An aspartate on a helix, its negative charge offered to any approaching binder, is the most distinctive residue of this site. The target is a DUF1330 domain-containing protein from Alphaproteobacteria, possibly one domain of it, and the binder is an antibody Fv. Nothing here is tested at the bench: structures and effects on binding alike are a model's predictions.

Target sequence: MPTYIVGDIHISDPASYQAHLPRALATIARFGGRVVAGGGKIDLLEGDPMPERVFIIEFPTADAARRWYQSDDYQEALKTRLSASHGRVFLIEGNEISGAVPVAGLDAGKH

Starting design: VH: QVQLVQSGGGVVQPGRSLKLSCLASGYTITFFIMNWVKQRPGRGLEWIGRINVDEGSTHYNQDFKDRFTISRDKSKNTLYLQMNSLRPEDTAVYYCARTLAIGLKDWGQGTLVTVSS VL: DIQMTQSPSTLSASVGDRVTITCKASENVGNLVSWYQQKPGKAPKLLIYGASKLQTGVPSRFSGSGSGTDFTLTISSLQPDDFATYYCGQSLSYPLTFGQGTKVEVK

Binder residues carry H: (heavy) or L: (light), numbered sequentially along each chain; target residues have no prefix. The aspartate is Asp72, in a largely helical site running from Asp63 to Gly87. Each trial edits the best design so far, called the reference, and is compared with it.

## Trial 1: H:33 and H:55

Leucine goes in place of H:Ile33, which packs against Gln75, and aspartate in place of H:Glu55, which rests on Ser71 near the like charge of Asp72. The double mutation severely compromises predicted affinity. No reliable pose emerges, so neither edit can be singled out.

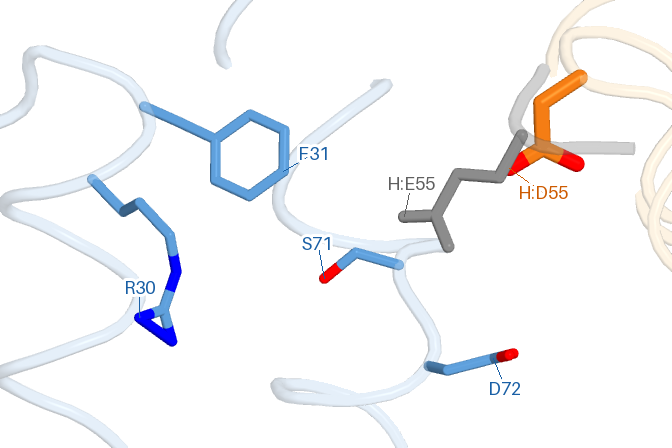
Aspartate in place of H:Glu55 with target Arg30, Phe31, Ser71 and Asp72; in close-ups the old side chain is gray, the new one orange and the target blue. Dashes in these pictures mark polar contacts in a single prediction; the text follows the consensus of the predictions, so the two can differ.

## Trial 2: H:52

H:Asn52, in CDR-H2, hydrogen-bonds to Asp72 and the Gln70 backbone. Should leucine take its place, recognition of the target is expected to deteriorate sharply. The complex cannot be modelled with confidence. Leucine is similar in size but has no polar group, so the likely cost is those bonds.

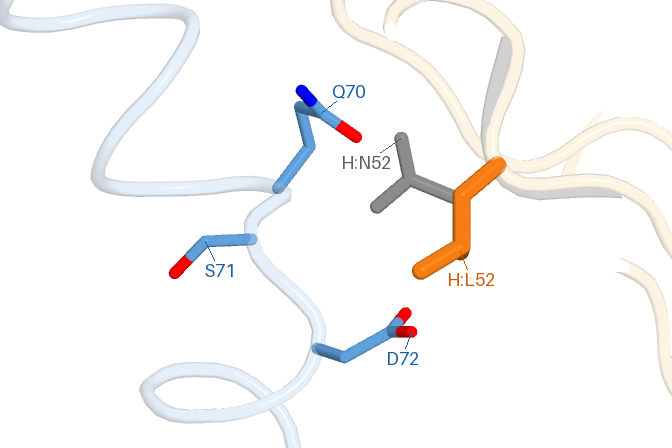
Leucine in place of H:Asn52, laid onto the earlier pose, with Gln70, Ser71 and Asp72.

## Trial 3: H:57 and H:101

The binder is altered by aspartate in place of H:Ser57, which hydrogen-bonds to Asp72, and phenylalanine in place of H:Ala101, which grazes Tyr69 and Gln75. Its predicted grip is greatly loosened. The pose is again uncertain; repulsion from Asp72 and crowding by the ring are both plausible.

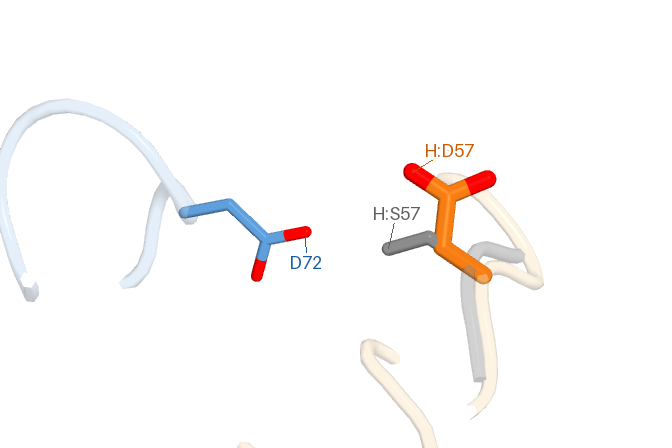
Aspartate in place of H:Ser57, with Asp72.

## Trial 4: H:32 and L:53

Methionine replaces H:Phe32, which brushes Gln70, and arginine replaces L:Lys53, which brushes His86. The pair boosts predicted affinity and enters the reference.

H:Met32 makes no lasting target contact. L:Arg53 lies against His86 and hydrogen-bonds to the backbones of Leu82 and Ser85, while L:Asn31 gains a bond to Ser83. Arginine's broad, donor-rich tip suits backbone carbonyls and may explain the gain, although the edits are not separated.

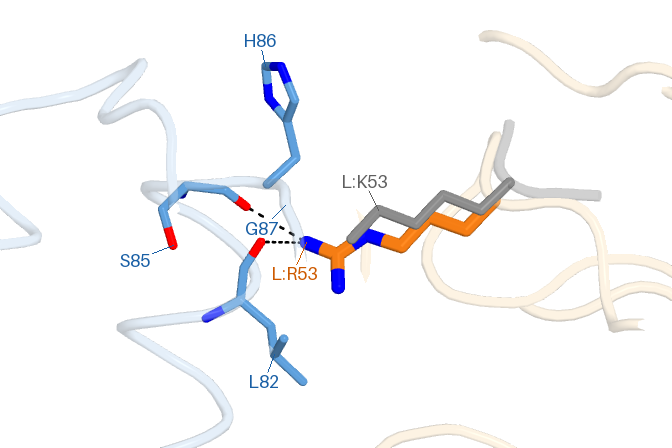
Arginine in place of L:Lys53, with Leu82, Ser85, His86 and Gly87.

## Trial 5: H:54 and L:53

H:Asp54 forms a salt bridge with Arg67, and L:Arg53 holds the target backbone. Should asparagine and tyrosine respectively replace them, predicted recognition deteriorates.

H:Asn54 still hydrogen-bonds to Arg67, but without a charge. L:Tyr53 keeps only the packing on His86, and L:Asn31 loses its bond to Ser83. Either weakened polar contact could be responsible.

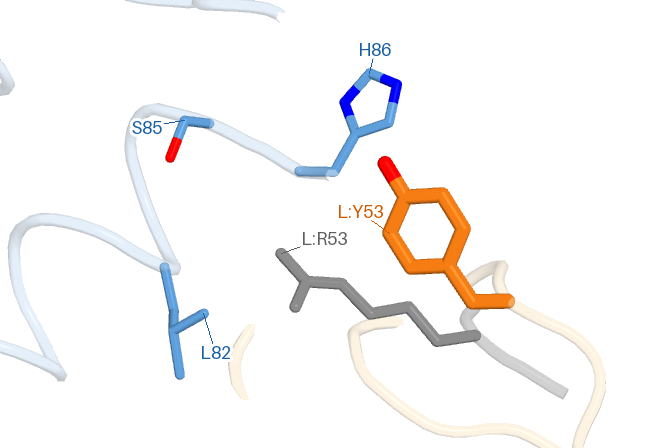
Tyrosine in place of L:Arg53, with Leu82, Ser85 and His86.

## Trial 6: H:31

The binder receives tyrosine in place of H:Phe31, whose ring in CDR-H1 lies across Asp63, Arg66 and Arg67. Its modelled grip is thereby tightened, and the edit is carried forward.

The ring keeps its packing, the hydroxyl bonds to Asp63, and the residue's backbone bonds to Gln70. Either new bond, or a better seating of the loop, may supply the gain.

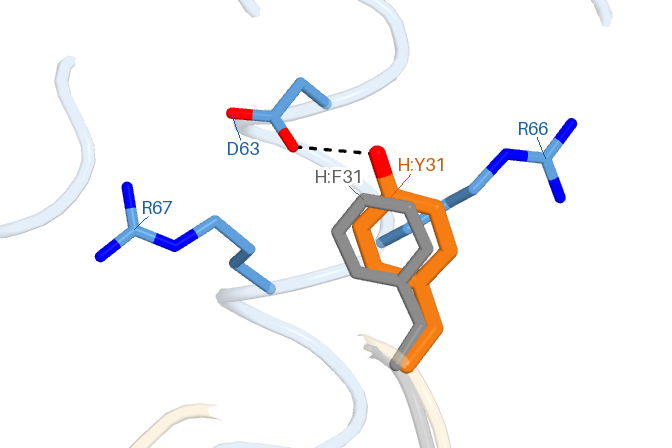
Tyrosine in place of H:Phe31, with Asp63, Arg66 and Arg67.

## Trial 7: H:50 and L:92

Aspartate replaces H:Arg50, the salt-bridge partner of Asp72, and tyrosine replaces L:Leu92, whose backbone bonds to Lys79. These mutations heavily compromise predicted affinity.

H:Asp50 has no stable contact, and L:Tyr92 only skims Lys79. Reversing the charge opposite Asp72 is a likely cause, though the lost light-chain bond may contribute.

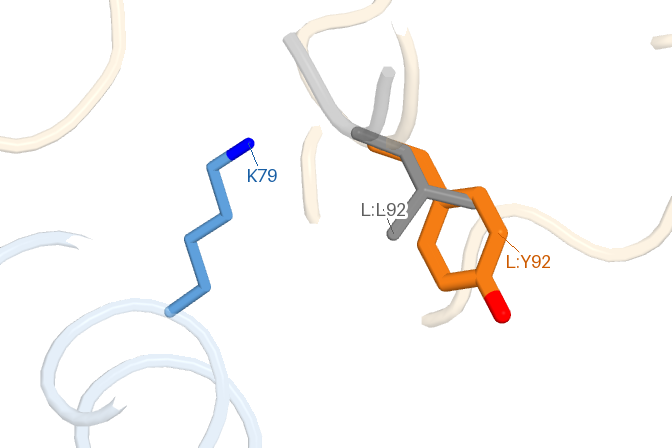
Tyrosine in place of L:Leu92, with Lys79.

## Trial 8: H:52 and L:32

H:Asn52 links Gln70 and Asp72, while L:Leu32 leans on Lys79. Should they become glutamate and isoleucine respectively, recognition is predicted to deteriorate badly. No dependable pose is found. Glutamate's inability to donate hydrogen bonds, and its charge near Asp72, are reasonable suspects.

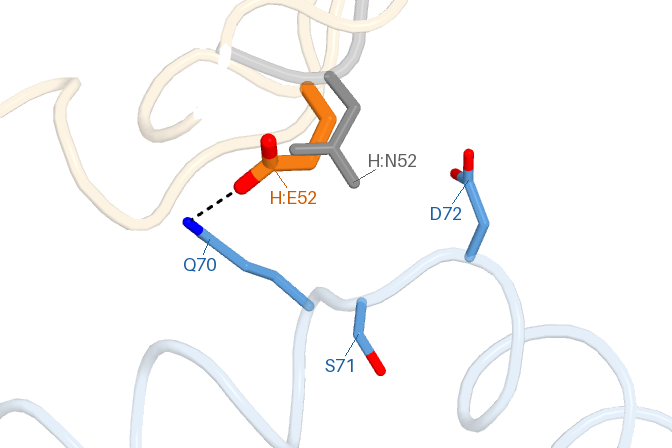
Glutamate in place of H:Asn52, with Gln70, Ser71 and Asp72.

## Trial 9: H:52

The binder takes glutamine in place of H:Asn52, the amide bonded to Gln70 and Asp72. Its predicted grip is loosened.

Glutamine keeps the bond to the Gln70 backbone but misses Asp72, and H:Glu55 loses its contacts with Ser71 and the Asp72 backbone. One extra methylene apparently puts the same chemistry out of register.

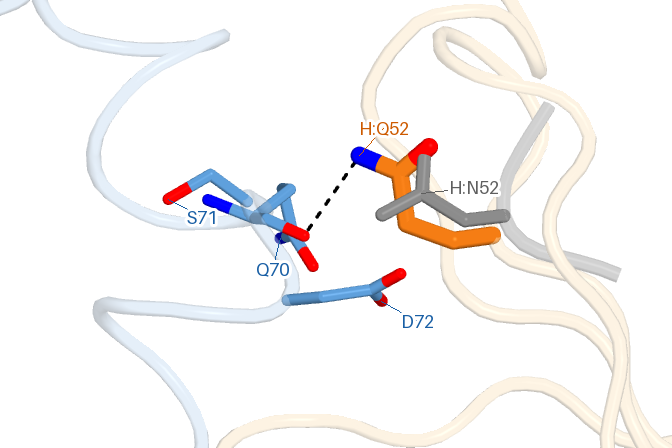
Glutamine in place of H:Asn52, with Gln70, Ser71 and Asp72.

## Trial 10: H:99 and H:102

In CDR-H3, leucine replaces H:Thr99, which grazes Gln70, and methionine replaces H:Ile102, which packs against Leu82. The pair boosts computed affinity, and both edits join the reference.

H:Leu99 remains marginal, but H:Met102 spans Gln75, Lys79 and Leu82, and L:Leu32 regains contact with Leu82. A flexible, unbranched chain probably follows this helix face better, though H:Leu99 may help indirectly.

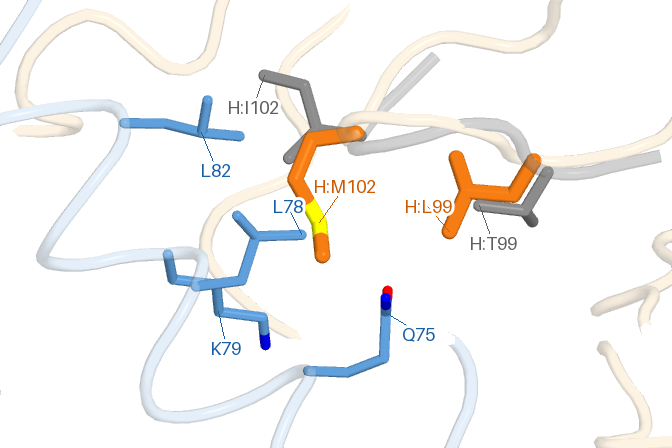
Methionine in place of H:Ile102 and leucine in place of H:Thr99, with Gln75, Leu78, Lys79 and Leu82.

## Trial 11: H:31 and H:58

H:Tyr31 covers Asp63, Arg66 and Arg67, while H:Thr58 has no regular target contact. Should phenylalanine and leucine respectively replace them, recognition is expected to continue essentially unaltered. The reference stands.

The bond to Asp63 disappears, but the ring packing and backbone bond to Gln70 persist. The hydroxyl thus seems dispensable here, unless H:Leu58, still out of contact, compensates.

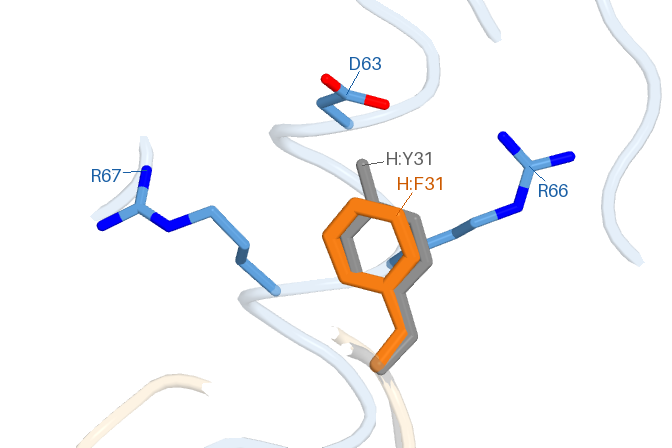
Phenylalanine in place of H:Tyr31, with Asp63, Arg66 and Arg67.

## Trial 12: H:27 and H:52

The binder is given leucine in place of H:Tyr27, now hydrogen-bonded to Arg66, and arginine in place of H:Asn52, beside Gln70 and Asp72. Its modelled grip is greatly loosened.

H:Arg52 keeps the Gln70 bond and even forms a salt bridge with Asp72. However, H:Glu55 loses its hold on Ser71 and Asp72, and H:Leu27 lets go of Arg66. The new charge pair apparently cannot repay these losses.

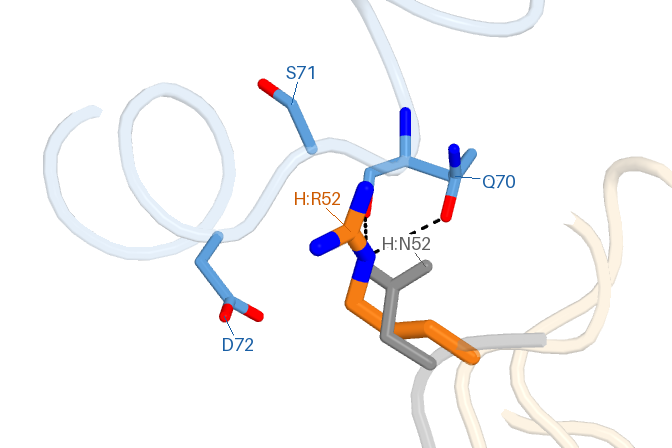
Arginine in place of H:Asn52, with Gln70, Ser71 and Asp72.

## Trial 13: H:52 and H:100

Tyrosine replaces H:Asn52, with its bonds to Gln70 and Asp72, and histidine replaces H:Leu100, which skims Tyr69 and Gln70. The mutations severely compromise predicted affinity.

H:Tyr52 packs against Ser71, Asp72 and Gln75 without hydrogen bonds, and H:His100 makes no consistent contact. The pose shifts and the H:Arg50 salt bridge breaks, suggesting that the ring is too bulky.

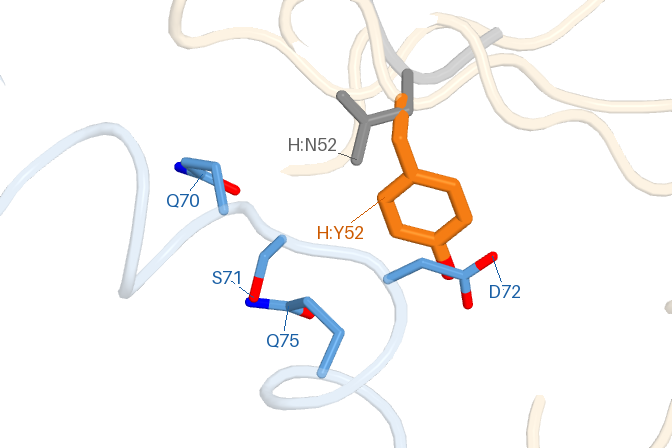
Tyrosine in place of H:Asn52, with Gln70, Ser71, Asp72 and Gln75.

## Trial 14: H:50 and L:53

H:Arg50 pairs with Asp72, and L:Arg53 bonds to the Ser85 backbone. Should proline and tryptophan respectively replace them, predicted recognition deteriorates steeply.

Both interactions vanish, leaving L:Trp53 resting on His86, and H:Met102 loses Gln75 and Lys79. Proline may also distort its strand, so several causes are possible.

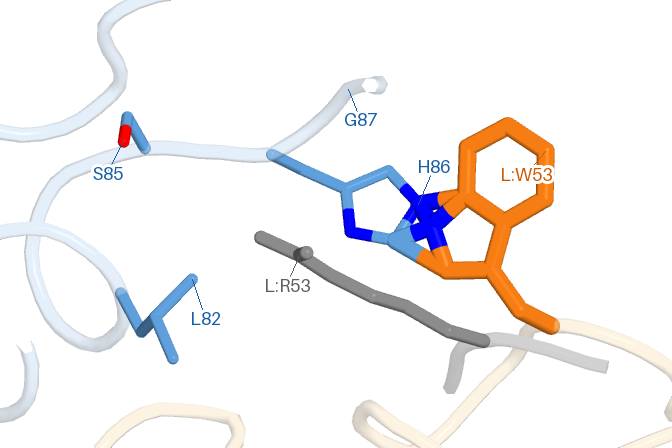
Tryptophan in place of L:Arg53, with Leu82, Ser85, His86 and Gly87.

## Trial 15: L:31 and L:91

The binder is altered by leucine in place of L:Asn31, which bonds to Ser83 and the Leu82 backbone, and glycine in place of L:Ser91, which grazes Lys79. Its predicted grip stays about as it was, and neither edit is kept.

L:Leu31 packs on Ser83 and bonds to it through its own backbone, while H:Met102 trades Leu82 for Leu78. This edge seems to accept alternative contacts.

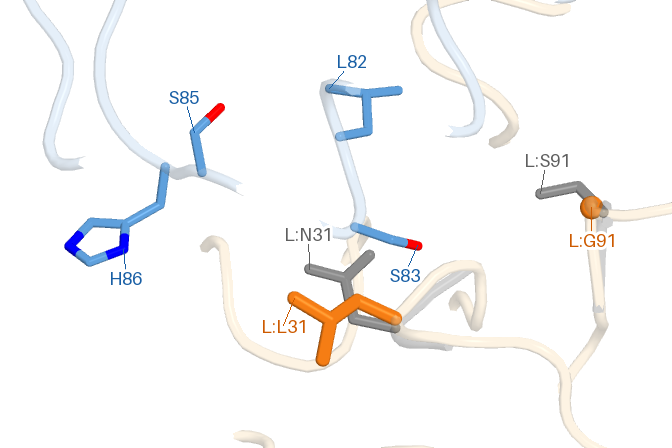
Leucine in place of L:Asn31 and glycine in place of L:Ser91, with Leu82, Ser83, Ser85 and His86.

## Trial 16: H:33 and H:55

The edits of trial 1 recur on the current reference: leucine in place of H:Ile33, against Gln75, and aspartate in place of H:Glu55, against Ser71 and Asp72. The pair compromises predicted affinity, though less drastically than before.

H:Leu33 touches Gln70 as well as Gln75, but H:Asp55 falls out of contact, and H:Asn52 and H:Ser57 lose their bonds to Asp72. Small changes of shape appear to unsettle the whole network.

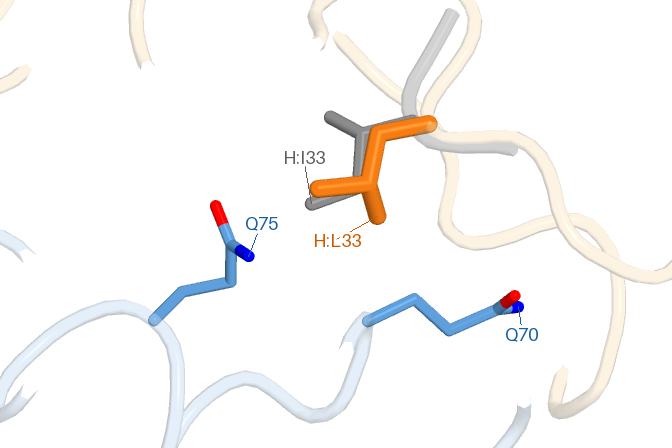
Leucine in place of H:Ile33, with Gln70 and Gln75.

## Trial 17: H:31 and H:50

H:Tyr31 covers the Asp63 to Arg67 patch, and H:Arg50 pairs with Asp72. Should histidine and serine respectively replace them, recognition is expected to deteriorate greatly.

H:His31 still bonds to Asp63 and packs on both arginines, but loses the Gln70 bond. H:Ser50 does not reach Asp72, and the links from H:Tyr27 to Arg66 and H:Asp54 to Arg67 also break. Both edits may contribute.

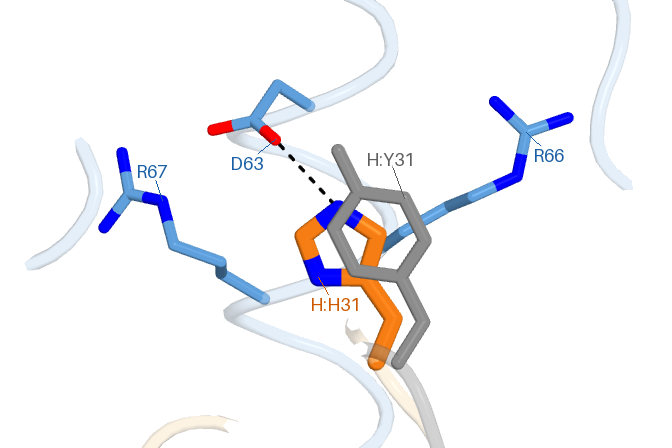
Histidine in place of H:Tyr31, with Asp63, Arg66 and Arg67.

## Trial 18: H:50 and H:54

The binder takes asparagine in place of H:Arg50 and tyrosine in place of H:Asp54, the salt-bridge partners of Asp72 and Arg67. Its computed grip is greatly loosened.

H:Asn50 makes no lasting contact, and H:Tyr54 merely packs against Arg67. Neutral side chains seem to be poor substitutes for these charge pairs.

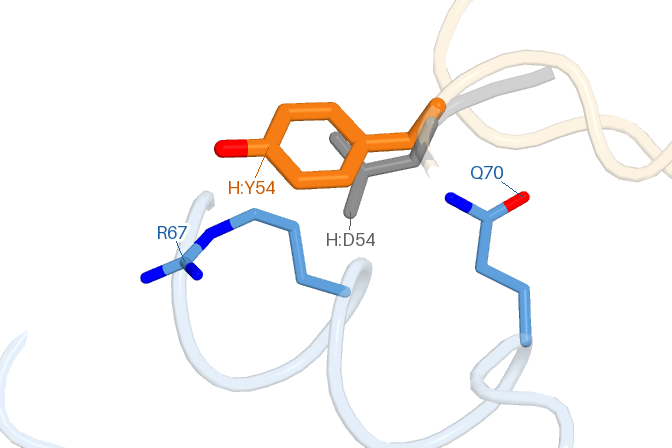
Tyrosine in place of H:Asp54, with Arg67 and Gln70.

## The design and its target

The overall best is the design from trial 10, carrying H:Tyr31, H:Met32, H:Leu99, H:Met102 and L:Arg53. It is predicted to bind far better than the start, with a confidently modelled interface.

Final design: VH: QVQLVQSGGGVVQPGRSLKLSCLASGYTITYMIMNWVKQRPGRGLEWIGRINVDEGSTHYNQDFKDRFTISRDKSKNTLYLQMNSLRPEDTAVYYCARLLAMGLKDWGQGTLVTVSS VL: DIQMTQSPSTLSASVGDRVTITCKASENVGNLVSWYQQKPGKAPKLLIYGASRLQTGVPSRFSGSGSGTDFTLTISSLQPDDFATYYCGQSLSYPLTFGQGTKVEVK

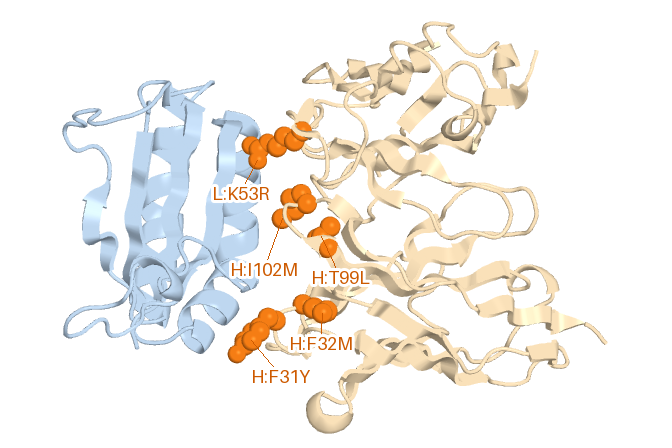
The whole final complex, with the target pale blue, the binder pale orange and side chains that differ from the start as orange spheres.

Around Asp72, the predictions favor a precise polar network: arginine at H:50, asparagine at H:52 and serine at H:57, with H:Glu55 and H:Ile33 alongside. The evidence is most direct for H:Asn52, where even glutamine alone falls short. Every replacement of H:Arg50 fares far worse, although each comes with a second edit.

At Asp63, Arg66 and Arg67, they favor an aromatic ring at H:31, preferably tyrosine, flanked by H:Tyr27 and a negative charge at H:54. Farther along, they favor flexible hydrophobic packing from H:Met102, supported by L:Leu32, and arginine at L:53 to bond with the Ser85 backbone. L:31 appears more tolerant.

The predictions argue against new acidic side chains beside Asp72, longer or nonpolar residues at H:52, and trading salt bridges or backbone hydrogen bonds for aromatic bulk.